# Substitutions in a nanobody against probable inosine/xanthosine triphosphatase

Target, probable inosine/xanthosine triphosphatase: MKIIVASKNPVKINAVRLGFEQMFPNEHVVDVEGVSVPSGVRDQPLTFDETLTGARNRVDNAQTEYPDADYWVGLEGGVDLHGSDMAVSGWVVARDRDGLEGKSMTNTVYLPPKVAELVAGGMELGEADDIVFGTTNSKQSNGAVGILTGDVLKREEGFMMGVVGALIPHRNSELY

Starting nanobody, numbered sequentially along the chain, as is the target: EVQLVESGGGLVQAGGSLRLSCVASGIISNLDFMAWYRQPPGNERDWVATIVDDRTSYADSVKGRFTVSRDNAKNTLYLQMNSLEPEDTATYYCWDPDRKIWGQGTLVTVSS

Backbone model:
């Protein structure tokens, strides 16, 4: 089984590997390769609809550029700006060779008001986190969720659960 | 190649209302992601409001009093300001975060 992940981010690549191993424990050899493809949306998606569009665009672009695979998986993190609240979550989209597509969101958390204000003003979430939390380069690690929960919640686990959810149709193709 | 021009500022009594406009020129097809900032005299610019698609968000100090909207046909962003207070006195700027372009600003003075 060969899987193209439409990201070079190690957290996302490993989340895909773990999610496939959970959903298909009897499959031999999970060859998981991360690739860089554009999302076609803002670097910091500002709605969950834009986030989903980004994840789908990555699947489309990865399939076009790397057509010799069994699965293409897109993962996009984003926020949703709604009144005084700002939520952060991600979308996972998985497509197989037959064109069957599944999708799921990751866990959702709500950001501190000061982080939300900076992001609403145009700052990327990782940069806003660094400013408010007094850290550097946090966007490649566990991010705001890790800091805010003392590493109880991890981004990799959230993405892995999204991968599991996105694979529901592929484990149940007679029903979908 | 894109300019943002604010207008509608002026002197208003406390409790009054103003509507600010921000007209975009150049190659802007829509105003999908725009923000308003204000700079009180002698202070830094503060975030006021943001519009993204059909979403809006406001600073706590202006919630319920200010409304951001846009008219893409006119390439114009609006800020309706009601129940104005002397603390709202500032130069108001529109901001295009995607293009990183500020407007020139329009002064609002609220007298007590």
């Amino acid at each position: 089984m060969k899987i193209i992940v439409a990201s070079k981010n190690p957290v996302k690549i490993n989340a895909v590997r773990l999610g496939f191993e959970q959903m298909f424990p009897n499959e031999h050899v999970v060859d998981v390769e991360g690739v860089s493809v554009p999302s076609g949306v803002r670097d910091q998606p500002l709605t969950f609809d834009e986030t989903l569009t980004g994840a789908r665009n990555r699947v489309d672009n990865a399939q076009t550029e790397y057509p010799d695979a069994d699965y293409w998986v897109g993962l996009e993190g984003g926020v949703d700006l709604h009144g005084s609240d700002m939520a952060v979550s991600g979308w996972v989209v998985a497509r197989d060779r037959d064109g069957l597509e599944g999708k799921s969101m990751t866990n959702t958390v709500y950001l501190p008001p000061k982080v939300a204000e900076l992001v609403a003003g145009g700052m990327e979430l990782g940069e806003a986190d660094d400013i408010v939390f007094g850290t550097t380069n946090s966007k490649q690690s566990n991010g705001a969720v890790g800091i805010l929960t003392g590493d109880v919640l991890k981004r990799e686990e959230g993405f892995m659960m999204g991968v599991v959810g996105a694979l529901i149709p592929h484990r149940n193709s007679e029903l979908y | 190649e894109v300019q943002l021009v604010e207008s509608g500022g002026g002197l208003v009594q406390a409790g009054g209302s103003l509507r600010l406009s921000c007209v975009a020129s150049g190659i802007i097809s829509n105003l999908d992601f725009m923000a308003w900032y204000r700079q009180p005299p002698g202070n830094e610019r503060d975030w006021v409001a943001t519009i993204v698609d059909d979403r809006t968000s406001y600073a706590d100090s202006v919630k319920g009093r200010f409304t951001v909207s846009r008219d893409n046909a006119k390439n114009t962003l609006y800020l309706q300001m009601n129940s104005l207070e002397p603390e709202d006195t500032a130069t108001y700027y529109c901001w295009d975060p995607d293009r990183k372009i500020w407007g020139q600003g329009t002064l609002v003075t609220v007298s007590s």

Every structure and every binding effect reported here was computed, not measured.

## 1. W95Y

The first variant replaced Trp95, in CDR3 of the binder, with tyrosine. In the starting design, which served as the first template, the Trp95 side chain hydrogen-bonded to the backbone of Gly121, at the end of a target helix. In this model, W95Y appeared to leave the binder worse at binding the target. The new side chain could not be placed reliably. Tyrosine is also aromatic and able to hydrogen-bond, so the contacts did not explain the predicted loss. The starting design remained the template.

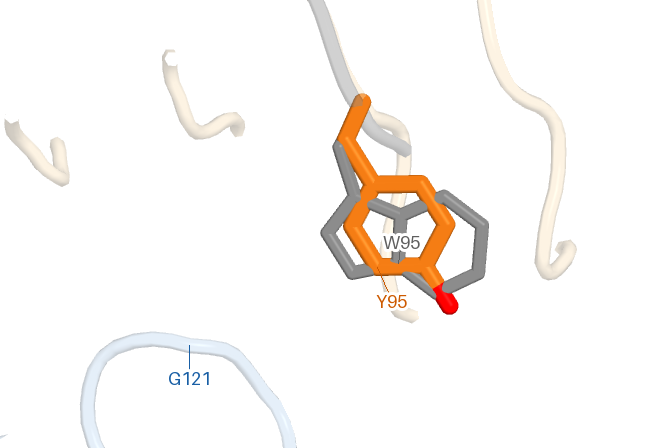
Close-up of W95Y laid onto the earlier design's pose, with the old side chain in gray, the new one in orange and target residue Gly121 in blue. In every panel, a dashed line is a polar contact in that particular model; a bond that most other predictions lack is treated as absent in the text.

## 2. R55W

The substitution fell in CDR2, where Arg55 of the template formed a salt bridge with Asp80 and lay against Leu81, both on a target strand. Tryptophan took its place. Binding to the target dropped, per the model. No dependable position emerged for Trp55, so its own contacts were unknown. The likely reason was charge: tryptophan is large and could still cover a nonpolar neighbor, but it has no positive charge to pair with Asp80. The template was unchanged.

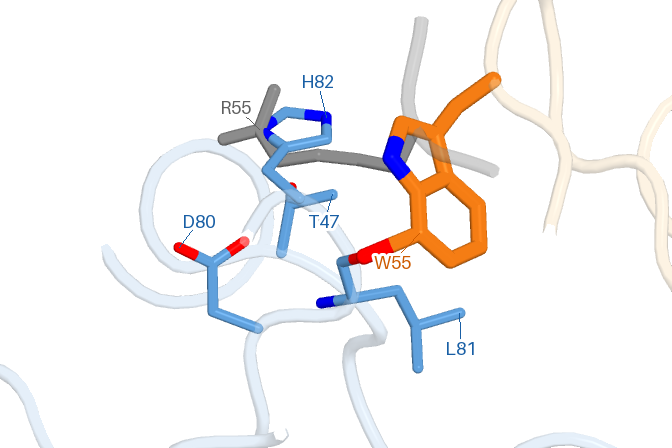
Close-up of R55W with target residues Thr47, Asp80, Leu81 and His82.

## 3. R55A

The same CDR2 position was changed to alanine, again starting from an arginine that paired with Asp80 and touched Leu81 of the target. With R55A, the binder was expected to bind far less tightly. The model offered no trustworthy placement for the variant's side chain. Alanine is both uncharged and small, so it probably gave up the salt bridge and most of the contact with Leu81 together. The starting design was kept as the template.

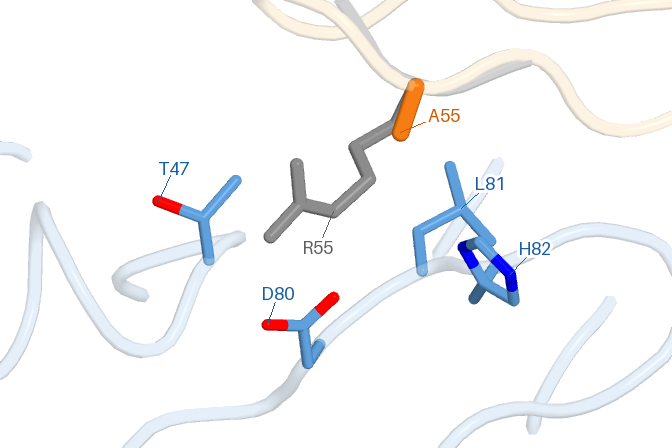
Close-up of R55A laid onto the earlier design's pose, with target residues Thr47, Asp80, Leu81 and His82.

## 4. P97Y

Pro97, in CDR3, rested against Gly122, in a target loop just beyond the helix that ends near Gly121. This variant put tyrosine there. P97Y in the binder was expected to lower affinity for the target. Where Tyr97 would sit remained uncertain, so no replacement contact could be assigned. One possible reason is that tyrosine lacks proline's compact, rigid ring, which may have suited the contact with a small glycine. The template did not change.

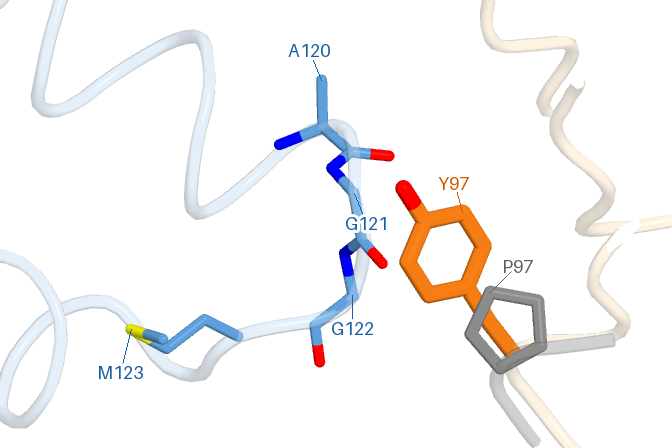
Close-up of P97Y laid onto the earlier design's pose, with target residues Ala120, Gly121, Gly122 and Met123.

## 5. P97L

Leucine was then placed at position 97, again in exchange for the proline that touched Gly122 of the target. One would have expected the P97L variant, compared with the template, to bind the target more weakly. The model was unsure of the leucine's position as well. Leucine is nonpolar, as proline is, so loss of nonpolar character could not account for the result; the loss of proline's rigidity might. The starting design stayed in place as the template.

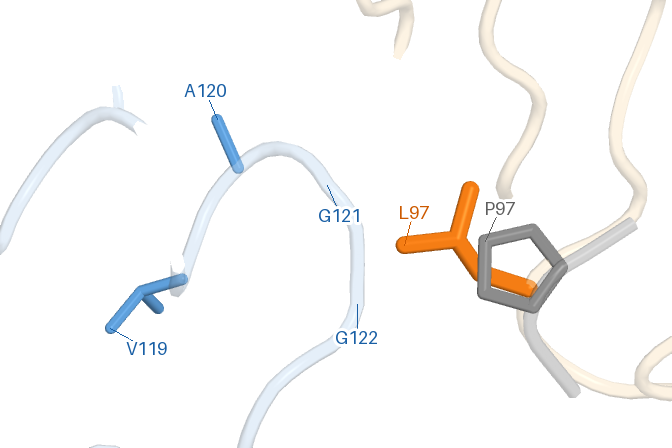
Close-up of P97L laid onto the earlier design's pose, with target residues Val119, Ala120, Gly121 and Gly122.

## 6. R55K

Position 55 was next given lysine. In the template, Arg55 held its salt bridge with Asp80 and its contact with Leu81 of the target. In this model, R55K appeared to leave the binder better at binding the target. Lys55 kept both the salt bridge and the contact with Leu81. Elsewhere, Phe33 gained a contact with Ala120 and Pro97 one with Gly121, while Tyr37 lost its contacts with Gly121, including a hydrogen bond to its backbone, and the backbone hydrogen bond between Thr56 and Gly83 disappeared. Lysine's positive charge probably preserved the pairing with Asp80, but the contacts did not settle why it was predicted to surpass arginine. R55K was carried forward as the new template.

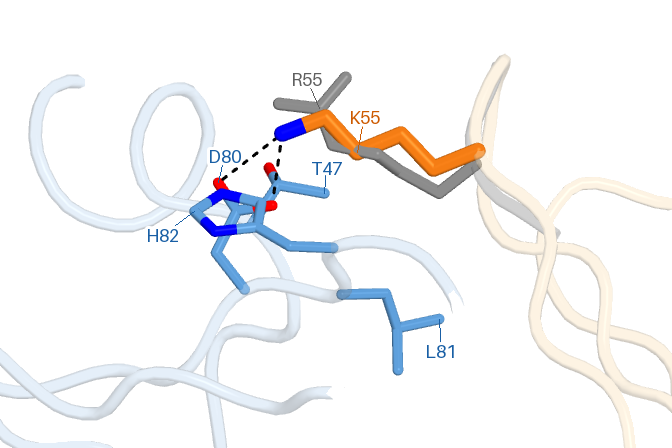
Close-up of R55K with target residues Thr47, Asp80, Leu81 and His82.

## 7. D98G

Asp98, in CDR3, formed a salt bridge with Arg42, in a loop of the target. The substitution replaced it with glycine. Binding to the target dropped sharply, per the model. The altered residue had no reliable placement at the interface. Glycine has no side chain beyond a hydrogen atom, so the negative charge facing Arg42 was gone, which is the likely reason for the large predicted loss. The R55K design remained the template.

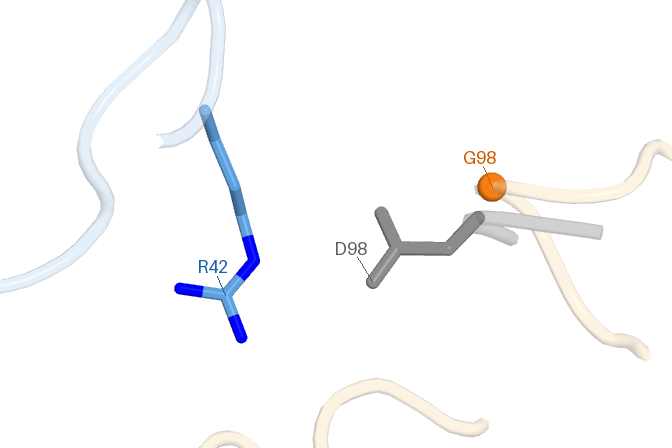
Close-up of D98G with target residue Arg42.

## 8. F33W

Phe33, in CDR1, contacted four target residues in the template: Arg42, Leu46, Ala120 and Gly122. Tryptophan was substituted for it. With F33W, the binder was expected to bind far less tightly. Trp33 still touched Arg42, Leu46 and Gly122, and its side chain gained a hydrogen bond to the backbone of Ala120. Tyr37 regained its hydrogen bond to the backbone of Gly121, but Pro97 lost its contact there. The added hydrogen bonds evidently did not compensate in the model; tryptophan's greater bulk may have fitted this site poorly. The template was retained.

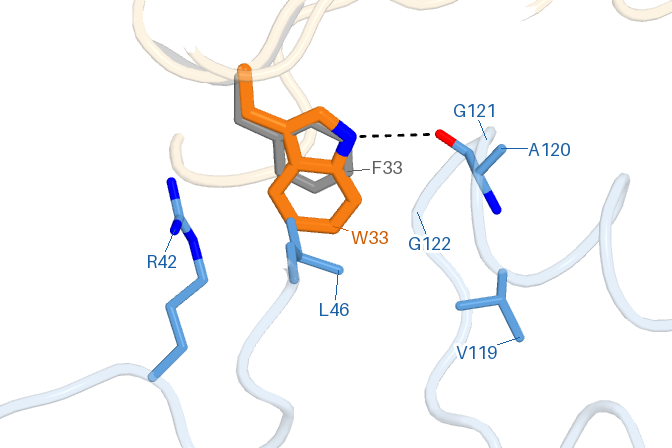
Close-up of F33W with target residues Arg42, Leu46, Val119, Ala120, Gly121 and Gly122.

## 9. F33N

This variant placed asparagine at position 33, in exchange for the phenylalanine that contacted Arg42, Leu46, Ala120 and Gly122 of the target. F33N in the binder was expected to lower affinity for the target by a wide margin. Asn33 was not positioned with any certainty. Asparagine is smaller and polar, so it probably could not replace the broad nonpolar surface that phenylalanine presented to Leu46 and Ala120. The R55K design stayed the template.

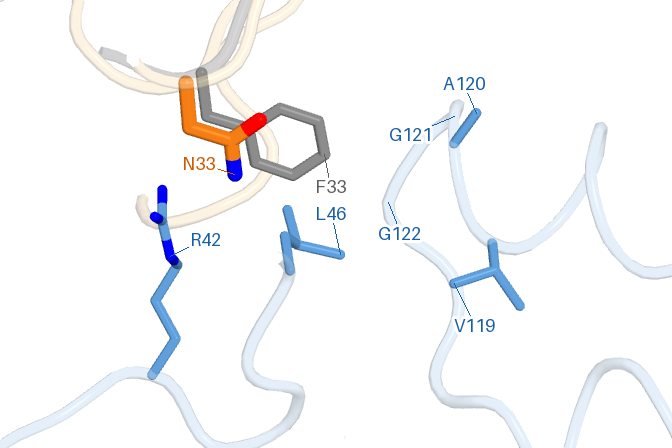
Close-up of F33N with target residues Arg42, Leu46, Val119, Ala120, Gly121 and Gly122.

## 10. F33L

Leucine was tried at the same CDR1 position, where Phe33 met Arg42, Leu46, Ala120 and Gly122 of the target. One would have expected the F33L variant, compared with the template, to bind the target much more weakly. The predicted structure left the location of Leu33 in doubt. Since leucine is nonpolar, greasiness alone seemed insufficient here; the missing aromatic ring was the likelier cause. The template was not replaced.

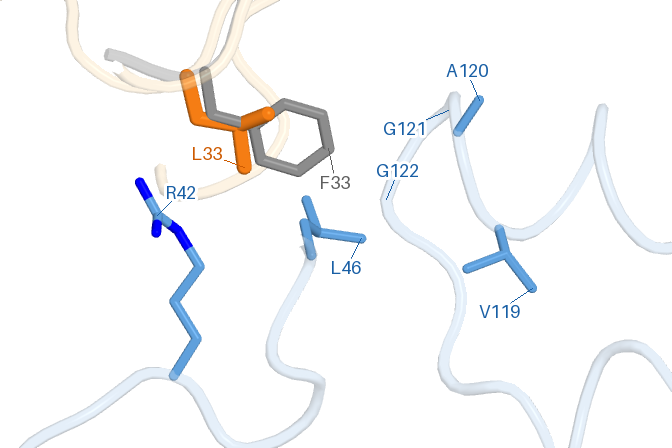
Close-up of F33L with target residues Arg42, Leu46, Val119, Ala120, Gly121 and Gly122.

## 11. Y58M

Tyr58, at the end of CDR2, sat at the margin of the interface, with only a marginal approach to Ser84 in a target loop. Methionine replaced it. In this model, Y58M appeared to leave the binder no better or worse at binding the target. Met58 made no lasting contact with the target, although the nearby framework residue Lys63 came to rest against Ser84. With so little contact at the outset, there was probably little to lose. The R55K design was kept as the template.

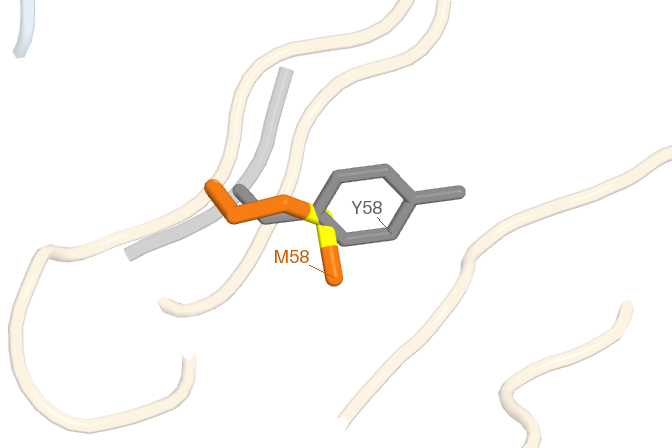
Close-up of Y58M, with no target residue close enough to be drawn.

## 12. S57L

Ser57, in CDR2, touched Leu81 of the target and hydrogen-bonded through its side chain to the backbone of Gly83. The substitution introduced leucine. Binding to the target rose sharply, per the model. Leu57 gave up the hydrogen bond but contacted Leu81, Ser84 and Asp85, while Pro97 lost its contact with Gly122. The likely reason is that the larger, nonpolar side chain covered more of the target surface, with Leu81 as a well-matched nonpolar partner. S57L joined R55K in the new template.

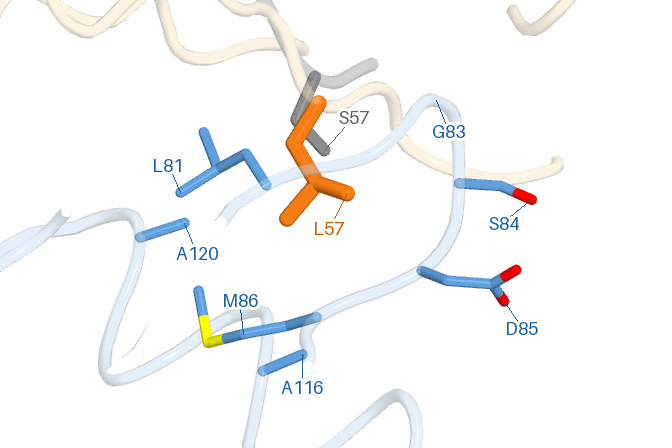
Close-up of S57L with target residues Leu81, Gly83, Ser84, Asp85, Met86, Ala116 and Ala120.

## 13. F33Q

Position 33 was examined in the new template, where Phe33 still contacted Arg42, Leu46, Ala120 and Gly122 of the target. Glutamine was put in its place. With F33Q, the binder was expected to bind far less tightly. Gln33 hydrogen-bonded to Arg42 and touched Arg42 and Leu46, but its contacts with Ala120 and Gly122 were lost, as was that of Pro97 with Gly121. A polar, non-aromatic side chain was probably a poor substitute for phenylalanine, even with a new hydrogen bond. The template carrying R55K + S57L was retained.

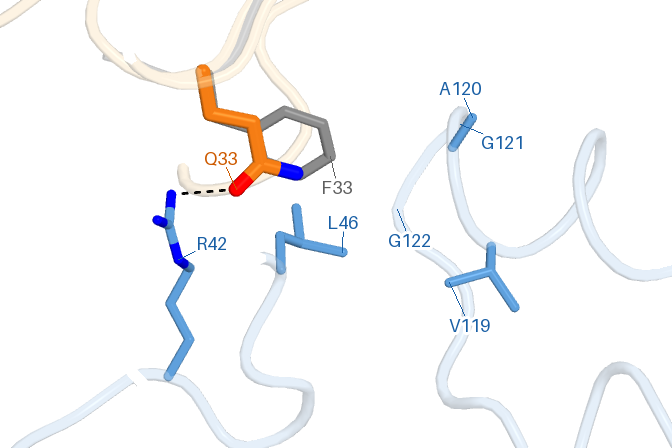
Close-up of F33Q with target residues Arg42, Leu46, Val119, Ala120, Gly121 and Gly122.

## 14. W95N

In the template, the side chain of Trp95 hydrogen-bonded to the backbone of Gly121 on the target. This variant replaced that CDR3 tryptophan with asparagine. W95N in the binder was expected to leave affinity for the target intact. Asn95 formed no stable contact with the target, so the lost hydrogen bond seemed to matter little in this context. W95Y had been predicted to weaken binding, but in the starting design, and the contacts did not explain the difference. The template stayed as it was.

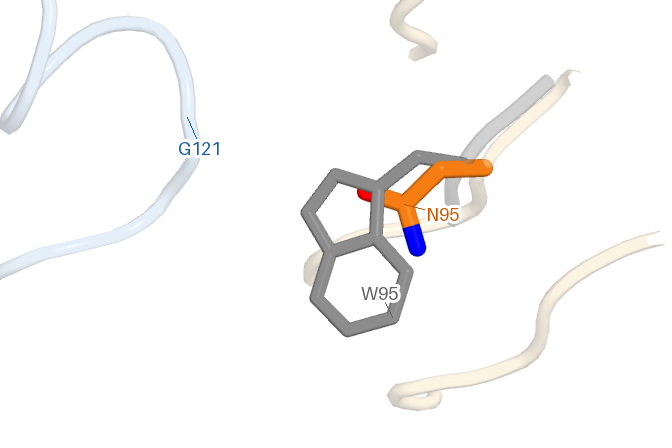
Close-up of W95N with target residue Gly121.

## 15. L57A

Leu57, now part of the template, contacted Leu81, Ser84 and Asp85 of the target. Alanine was substituted for it. One would have expected the L57A variant, compared with the template, to bind the target more weakly. Ala57 touched only Leu81. The shorter side chain probably covered too little of the surface, although it remained nonpolar. The R55K + S57L design continued as the template.

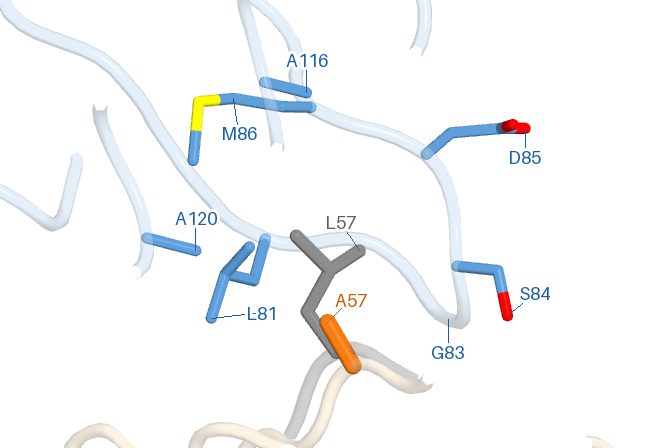
Close-up of L57A with target residues Leu81, Gly83, Ser84, Asp85, Met86, Ala116 and Ala120.

## 16. L57Y

Tyrosine was placed at position 57, where the template's leucine met Leu81, Ser84 and Asp85 of the target. In this model, L57Y appeared to leave the binder far worse at binding the target. The Tyr57 side chain hydrogen-bonded to the backbone of Leu81 and touched Leu81 and His82, but contacts with Ser84 and Asp85 were gone, and Val52 of the binder no longer reached Leu81. The larger, partly polar side chain probably did not fit in leucine's place. The template was unchanged.

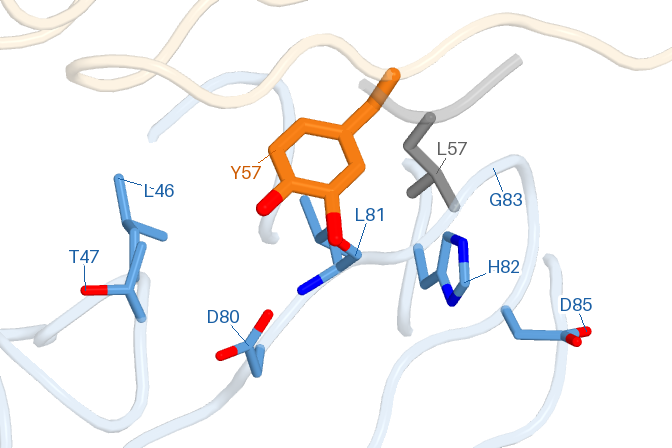
Close-up of L57Y with target residues Leu46, Thr47, Asp80, Leu81, His82, Gly83 and Asp85.

## 17. L57F

Phenylalanine replaced the same CDR2 leucine, which contacted Leu81, Ser84 and Asp85 of the target. Binding to the target dropped, per the model. Phe57 kept Leu81 and added Met86 and Ala120, but lost Ser84 and Asp85, and Val52 again lost its contact with Leu81. Phenylalanine is nonpolar, so its bulk was the more likely problem. The template was not displaced.

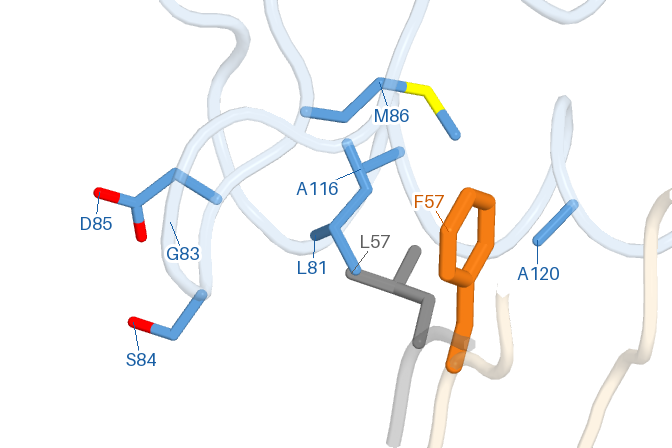
Close-up of L57F with target residues Leu81, Gly83, Ser84, Asp85, Met86, Ala116 and Ala120.

## Final design

The best design overall was the starting nanobody with R55K + S57L, predicted to bind far better than the start: EVQLVESGGGLVQAGGSLRLSCVASGIISNLDFMAWYRQPPGNERDWVATIVDDKTLYADSVKGRFTVSRDNAKNTLYLQMNSLEPEDTATYYCWDPDRKIWGQGTLVTVSS

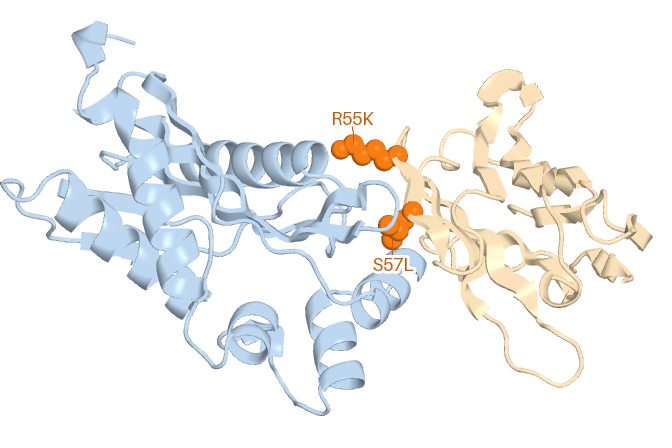
The whole final complex, with the target in pale blue, the binder in pale orange and the side chains that differ from the start as orange spheres.

## What this target wants from a binder

The predictions favored a nonpolar center flanked by two charged pairs. At position 33, they favored phenylalanine: tryptophan, leucine, asparagine and glutamine were all predicted to be far worse against Arg42, Leu46, Ala120 and Gly122, so neither aromaticity nor nonpolar character alone seemed enough.

Position 57 favored a mid-sized nonpolar side chain beside Leu81, Ser84 and Asp85. Leucine was predicted to surpass serine, alanine, phenylalanine and tyrosine, which argues against side chains that are too short or too bulky.

The charged pairs called for a positive side chain at 55, facing Asp80, with lysine preferred to arginine for reasons the contacts left open, and a negative one at 98, facing Arg42. Removing either charge was predicted to be costly, though only glycine was tried at 98.

Proline was favored at 97, beside Gly121 and Gly122, over tyrosine and leucine. Position 58 appeared tolerant of methionine. Position 95 remained unclear, since tyrosine and asparagine were tested in different templates. Trp47 and Thr50 also contacted the target helix in the final model, but neither was varied, so their importance is untested.